A nanobody against a RelE/ParE family toxin

A lone tyrosine is the only aromatic residue in the site we are looking at, a mostly helical surface where aliphatic side chains lie alongside several charged ones. It belongs to our target, a cyanobacterial RelE/ParE family toxin from a type II toxin-antitoxin system. The structures here are computed, so every effect on binding is a prediction and not a measurement.

Here is the target sequence: MPKLNKRAVVIQDLIDIATYISQDNLDAGDRFLYAVEATFQQIAKLPGIGRFSGFTHPRLTQVRQFPVKGFKNYLIYYQVQEDIIDIMHVFQGSQNIPTILQQELKEEDQE

And here is the starting nanobody: EVQLVESGGGLVQAGGSLRLSCVASGITLSNRINAWYRQPPGNERDWVATIFLEWTVYADSVKGRFTVSRDNAKNTLYLQMNSLEPEDTATYYCWDRRNNIWGQGTLVTVSS

Predicted starting complex, target first:
Amino acid sequence: MPKLNKRAVVIQDLIDIATYISQDNLDAGDRFLYAVEATFQQIAKLPGIGRFSGFTHPRLTQVRQFPVKGFKNYLIYYQVQEDIIDIMHVFQGSQNIPTILQQELKEEDQE
Amino acid sequence: EVQLVESGGGLVQAGGSLRLSCVASGITLSNRINAWYRQPPGNERDWVATIFLEWTVYADSVKGRFTVSRDNAKNTLYLQMNSLEPEDTATYYCWDRRNNIWGQGTLVTVSS
């Protein structure tokens, strides 16, 4: 059974999105957080469910994306590495995702 | 009303341990994002740790030494602090994301 690894930055992604949604409706923010957890479990059961994102950077070619259940504008970005599912981000689909991920790779290399 | 009340702070020697508690009333902590922050004397409030369901995330400065947990039956958030250092001296606050509320804080002083 593959293990779900959630990068630390994902908690901040969830805080930001849930807080934004909650400005309109507190219950909707709660439903988003539950939907994210349910979607993580769905990915854990079937790691290939998300489509490949199509990123061209050599270290991002295996990144997949899958929408949060019931919140289809929000995508979970992840990759499968042996028996580990690496949850990298949760982003709104309109964001400049390849640029953000490439910048993070550069920052990691410079550490 | 909705309230968070921290307790468990005090004076402790370097290398020691403390457990902080944050009791919630008027809200339920289970299945929500809650966090601990701290404000060192004369400084800005810094993030310490966050819990969401069973997922915990820590600031690099406390990783391996601090553990956040939540007791749903007691509606209480905890911060177990081990191997305390003088730079851990701060007022510690708990935070509830959903309602955007803070407790009053509990002072932790770590002497060398």
């Amino acid at each position: 059974m593959p293990k779900l690894n959630k990068r630390a930055v994902v908690i901040q992604d969830l805080i930001d999105i849930a807080t934004y949604i909650s400005q309109d409706n507190l219950d909707a923010g709660d439903r988003f957080l539950y939907a994210v957890e349910a979607t993580f479990q769905q990915i854990a059961k079937l790691p290939g469910i998300g489509r490949f994102s199509g990123f061209t950077h050599p270290r991002l070619t295996q990144v997949r994306q899958f929408p949060v259940k019931g919140f289809k504008n929000y995508l979970i970005y992840y990759q499968v590495q042996e028996d580990i599912i690496d949850i990298m981000h949760v982003f709104q689909g309109s964001q400049n995702i390849p640029t953000i991920l490439q910048q993070e790779l550069k920052e990691e290399d410079q550490e | 009303e909705v309230q968070l009340v921290e307790s468990g702070g005090g004076l402790v020697q370097a290398g020691g341990s403390l457990r902080l508690s944050c009791v919630a009333s008027g809200i339920t902590l289970s299945n929500r994002i809650n966090a601990w922050y701290r404000q060192p004397p004369g400084n800005e409030r810094d993030w310490v740790a966050t819990i969401f369901l069973e997922w915990t995330v820590y600031a690099d400065s406390v990783k391996g030494r601090f553990t956040v947990s939540r007791d749903n039956a007691k509606n209480t958030l905890y911060l177990q602090m081990n191997s305390l250092e003088p730079e851990d001296t701060a007022t510690y606050y708990c935070w509830d994301r959903r309602n955007n509320i803070w407790g009053q804080g509990t002072l932790v002083t770590v002497s060398s």

I number residues sequentially along each chain, without an antibody numbering scheme. At the start, the nanobody's CDR1 touches the target's Ile15, Leu33 and Tyr34. CDR2 covers a hydrophobic patch around Ile11, and CDR3 reaches from Ile15 to Asp27 and Asp30. Every swap is made in the binder, on the running best.

Round one changes tryptophan 95 to asparagine and arginine 97 to phenylalanine. This binder should bind the target far less avidly than the running best. Both original CDR3 residues rest on the target's Ile15, with Arg97 also reaching Ala18. The variant has no reliable pose, so I cannot say which swap is responsible.

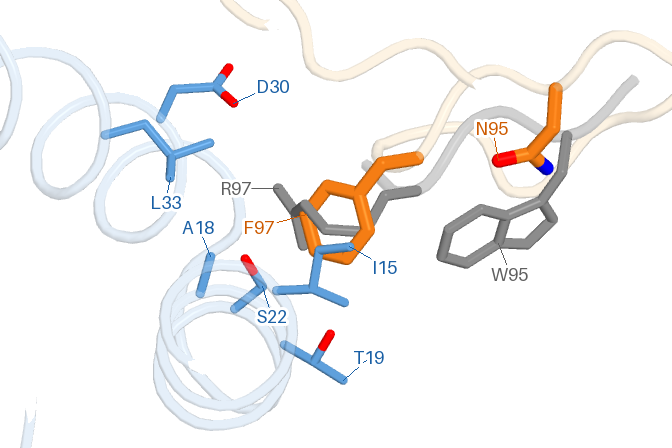
Tryptophan 95 to asparagine and arginine 97 to phenylalanine near the target's Ile15 and Ala18, with old side chains gray, new ones orange and target residues blue. Throughout, dashed lines are the polar contacts of just the one model drawn; the text goes by what most predictions agree on, which may be fewer bonds.

When you put phenylalanine 52 to valine and arginine 97 to isoleucine into the binder in round two, predicted affinity falls. In CDR2, Phe52 spans the target's Ile11, Leu14 and Leu33, whereas valine reaches only Leu33. Ile97 keeps Ile15 but loses Ala18. Other contacts shift too, but the shorter side chains probably leave this surface less well covered.

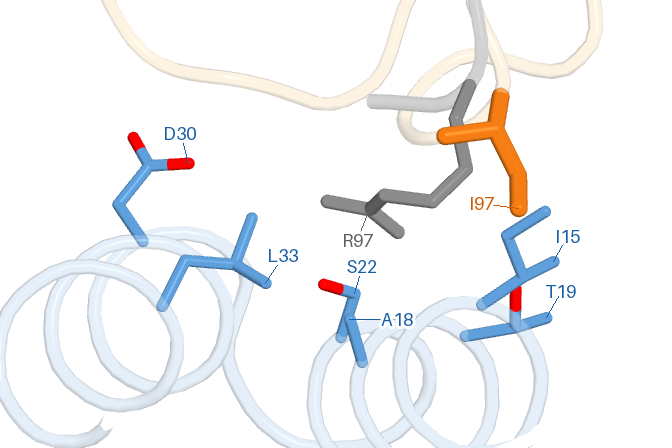
Arginine 97 to isoleucine, with the target's Ile15, Ala18 and Thr19.

If I had to sum up the prediction for round three, arginine 98 to histidine, it would be much worse. In CDR3, Arg98 lies against the target's Leu26 and forms salt bridges with Asp27 and Asp30. Histidine is shorter and mostly uncharged, a poor match for two carboxylates, and no convincing complex emerges.

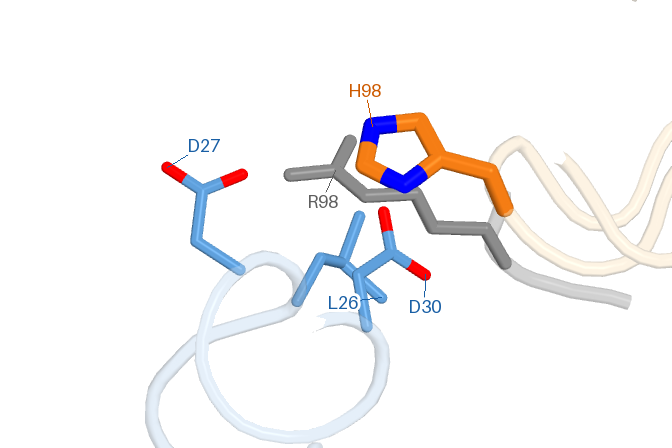
Arginine 98 to histidine, with the target's Leu26, Asp27 and Asp30.

Round four takes phenylalanine 52 to arginine and arginine 98 to serine, and the result should bind far less avidly. One swap brings a charge to the target's hydrophobic patch, and the other takes a charge away from its aspartates. Either could explain why the binder finds no dependable placement.

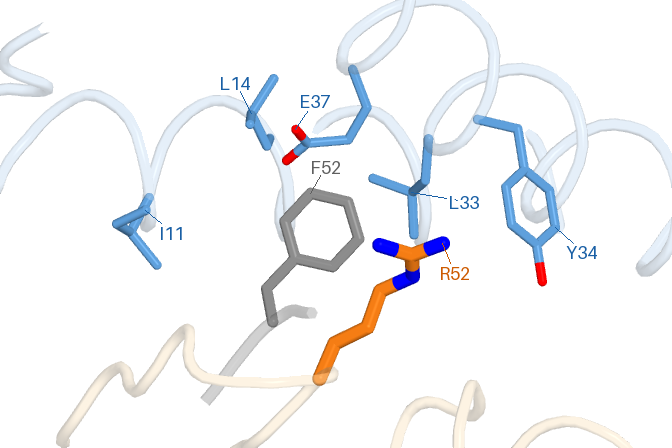
Phenylalanine 52 to arginine, with the target's Ile11, Leu14 and Leu33.

With isoleucine 33 to tyrosine and phenylalanine 52 to isoleucine in round five, predicted affinity drops sharply. The binder's Ile33, in CDR1, touches the target's Ile15 and Leu33, sharing the latter with Phe52. Enlarging one side chain while shrinking the other may spoil their fit, though the pose is too uncertain to tell.

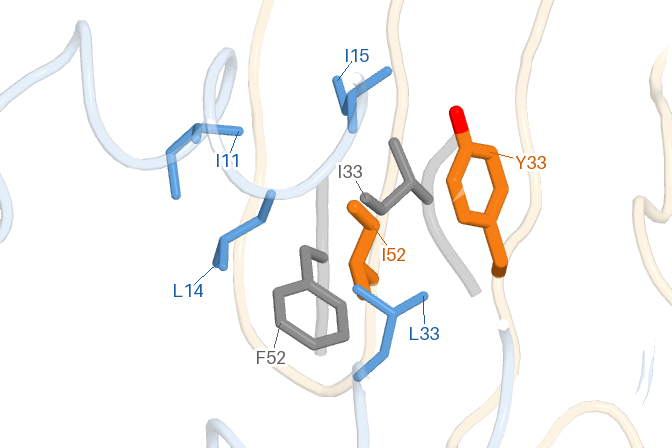
Isoleucine 33 to tyrosine and phenylalanine 52 to isoleucine, with the target's Ile11, Leu14, Ile15 and Leu33.

For round six, arginine 98 to valine, the forecast is much worse. Valine might suit the target's Leu26, but it offers nothing to Asp27 or Asp30, and again there is no trustworthy pose. Taken with histidine, this suggests that the position needs arginine's reach and positive charge.

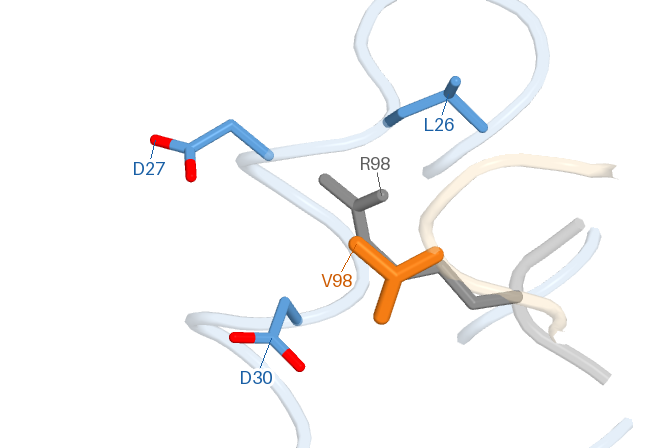
Arginine 98 to valine, with the target's Leu26, Asp27 and Asp30.

In round seven, the binder with arginine 97 to glutamine should bind more avidly than the running best. Arg97 leans on the target's Ile15 and Ala18 without a salt bridge. Glutamine trades those contacts for a hydrogen bond to Thr19, while the binder's Ile33 picks up Leu14. A neutral amide seems to suit this uncharged stretch of helix, and we carry Gln97 forward.

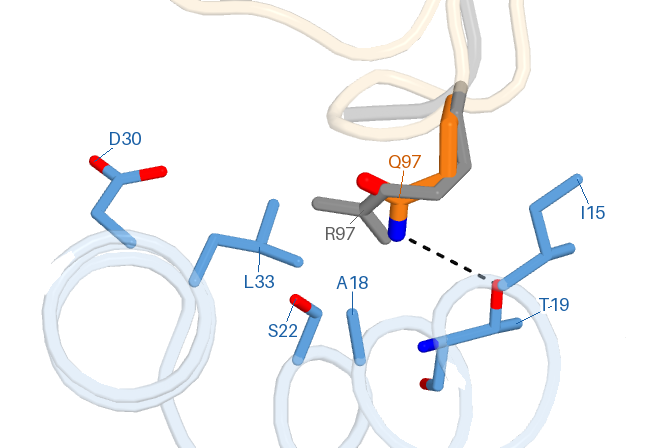
Arginine 97 to glutamine, with the target's Ile15, Ala18, Thr19 and Ser22.

Put in tryptophan 55 to tyrosine and glutamine 97 to arginine for round eight, and modelled affinity falls steeply. In CDR2, Trp55 covers the target's Lys6, Val10 and Ile11, but the variant has no credible pose. Since the starting design docks with Arg97 and differs from this one only at position 55, the smaller, more polar tyrosine is the likely cause.

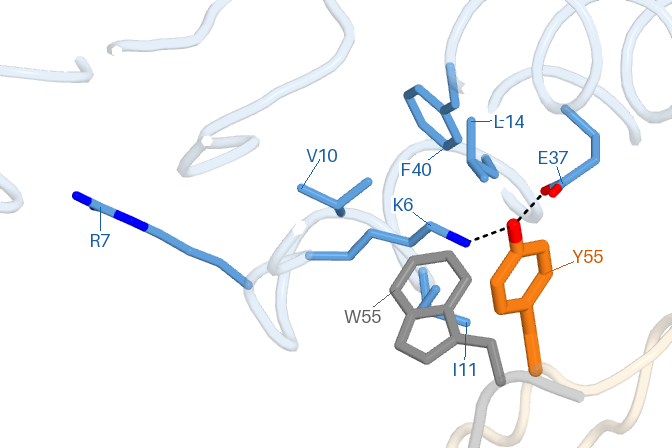
Tryptophan 55 to tyrosine, with the target's Lys6, Val10 and Ile11.

In a word, the prediction for round nine, glutamate 54 to aspartate, is neutral. Neither side chain at this CDR2 position makes lasting contact with the target, and the charge is unchanged. We stay with Glu54.

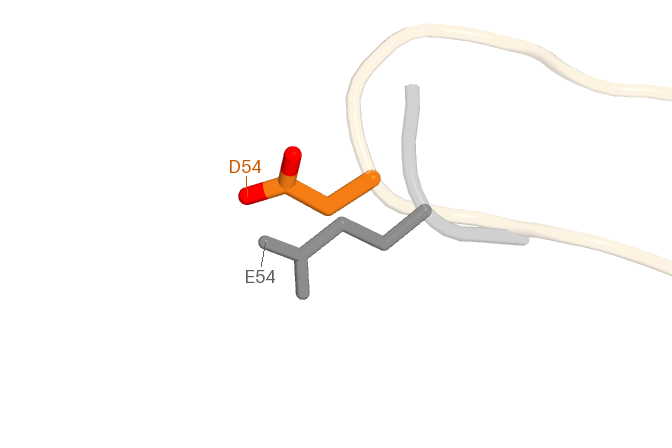
Glutamate 54 to aspartate, with no target residue close enough to be drawn.

Round ten, arginine 32 to glutamate, should give a binder that holds on less avidly. In CDR1, Arg32 only grazes the target's Asp30, and glutamate puts a negative charge beside that carboxylate. Repulsion probably outweighs the new contact between the binder's Gln97 and the target's Ala18.

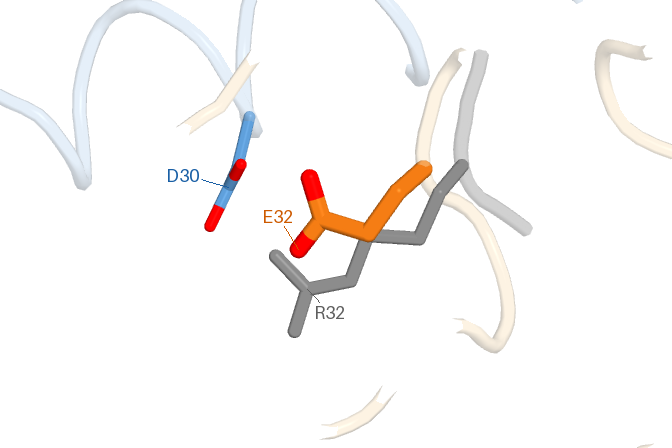
Arginine 32 to glutamate, with the target's Asp30.

When round eleven introduces valine 57 to tyrosine, predicted affinity falls a long way. Val57, in CDR2, sits against the target's Ala8 and Ile11. Tyrosine keeps Ile11 but exchanges Ala8 for Lys6, and the binder's Trp55 leaves Val10 and Ile11 for Glu37. The bulky ring appears to push its neighbour off the hydrophobic patch.

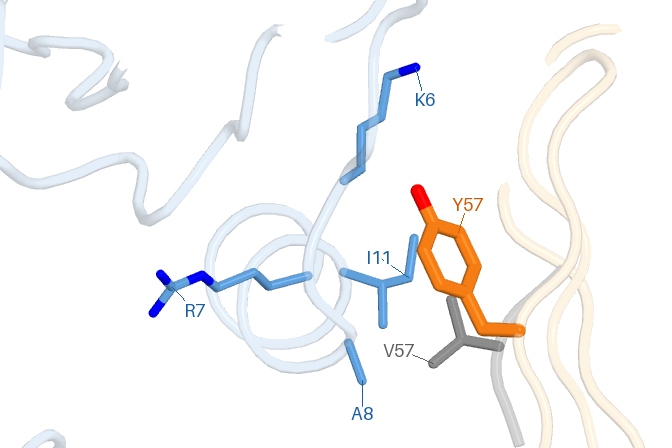
Valine 57 to tyrosine, with the target's Lys6, Ala8 and Ile11.

My one-word forecast for round twelve, arginine 32 to asparagine, is neutral. Asparagine makes no persistent target contact, so losing the positive charge seems to cost little here. That suggests glutamate's trouble is the negative charge it adds. Arg32 stays.

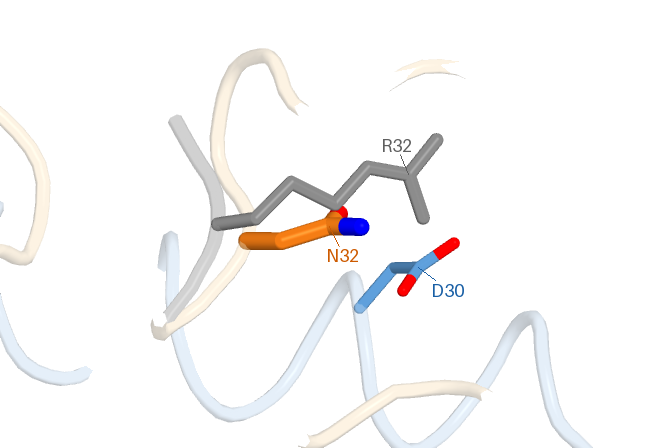
Arginine 32 to asparagine, with the target's Asp30.

Round thirteen pairs threonine 50 to valine with asparagine 99 to tyrosine, and this binder should bind more avidly. In CDR2, valine replaces a hydroxyl with a methyl, keeping the target's Ile11 and adding Ile15. In CDR3, Tyr99 settles on Leu26, where asparagine has no regular partner. The binder's Gln97 now rests on Ala18 and hydrogen bonds to its backbone and to Ser22. Both swaps add hydrophobic contact, and I cannot divide the credit. Both join the running best.

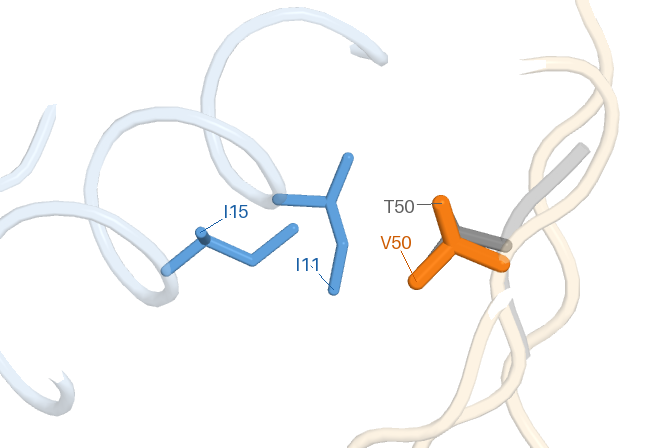
Threonine 50 to valine, with the target's Ile11 and Ile15.

Make the swaps phenylalanine 52 to isoleucine and tryptophan 95 to isoleucine in round fourteen, and computed affinity drops heavily. Ile52 retains only the target's Ile11, losing Leu14 and Leu33, while Ile95 lets go of Ile15. The surrounding contacts rearrange as well. These compact side chains apparently cannot span what the two aromatics cover, although their separate costs are unknown.

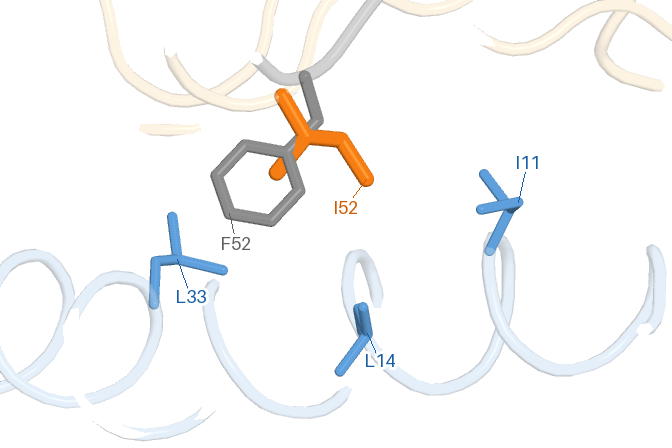
Phenylalanine 52 to isoleucine, with the target's Ile11, Leu14 and Leu33.

For round fifteen, asparagine 31 to glycine with valine 50 to threonine, the predicted verdict is worse. In CDR1, Asn31 lies against the target's Tyr34, which glycine merely brushes. Thr50 keeps Ile11 but gives up Ile15. Each swap removes some packing, so either may contribute.

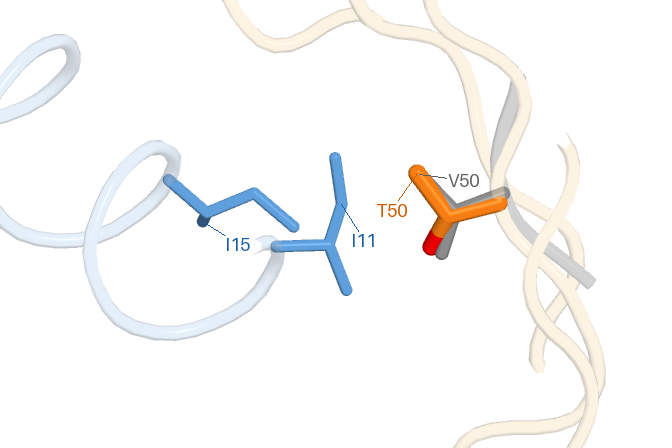
Valine 50 to threonine, with the target's Ile11 and Ile15.

With valine 57 to glycine in round sixteen, the binder should bind much less avidly. Glycine loses the target's Ala8 and hardly reaches Ile11. Farther off, the binder's Gln97 loses both hydrogen bonds, and Arg32 loses a salt bridge to Asp30 that it makes in the running best. With tyrosine apparently too large and glycine too small, valine seems sized to keep the interface seated.

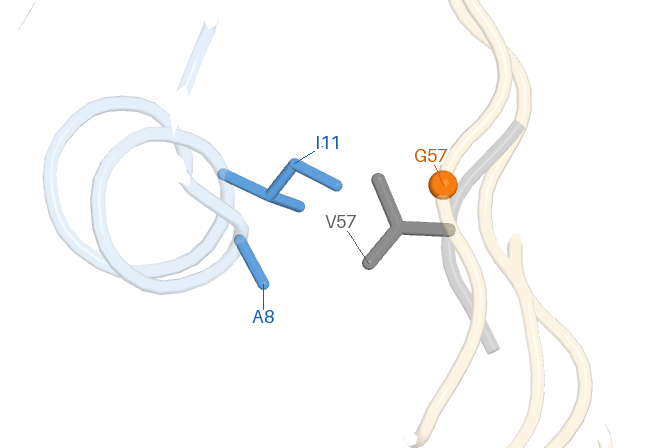
Valine 57 to glycine, with the target's Ala8 and Ile11.

When you put tryptophan 55 to glutamine into the binder in round seventeen, expected affinity plunges. Glutamine hydrogen bonds to the target's Lys6 but abandons Val10 and Ile11, and the binder also loses contacts with Ala8, Leu14 and Asp30. One exposed hydrogen bond is probably poor compensation for the broad indole ring.

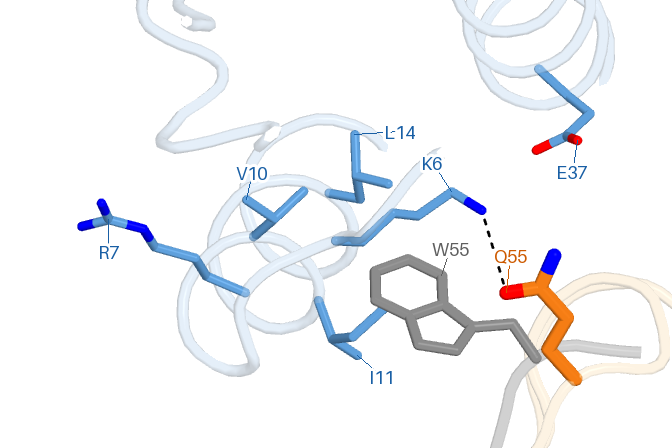
Tryptophan 55 to glutamine, with the target's Lys6, Val10 and Ile11.

The best design overall is the one from round thirteen, carrying threonine 50 to valine, arginine 97 to glutamine and asparagine 99 to tyrosine. It is predicted to bind far better than the start, with moderate confidence in the modelled interface.

Its sequence is: EVQLVESGGGLVQAGGSLRLSCVASGITLSNRINAWYRQPPGNERDWVAVIFLEWTVYADSVKGRFTVSRDNAKNTLYLQMNSLEPEDTATYYCWDQRYNIWGQGTLVTVSS

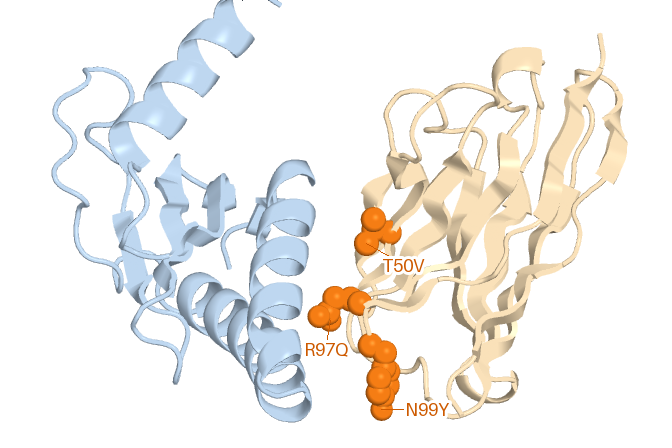
The whole final complex, with the target pale blue, the binder pale orange and the side chains that differ from the start as orange spheres.

So what does this target want? Over its hydrophobic face of Val10, Ile11, Leu14, Ile15 and Leu33, the predictions favor a large aromatic at binder position 55 and compact aliphatic side chains at 57 and probably 50. They also favor keeping Ile33, Phe52 and Trp95, though these are only tested in paired swaps. Toward the other end, they favor arginine at 98 for the target's Asp27 and Asp30, a neutral hydrogen bonder at 97 for Ala18, Thr19 and Ser22, and probably a ring at 99 over Leu26. They argue against shrinking the aromatics, crowding or emptying position 57, removing the charge at 98, and placing an acid at 32 beside the target's Asp30.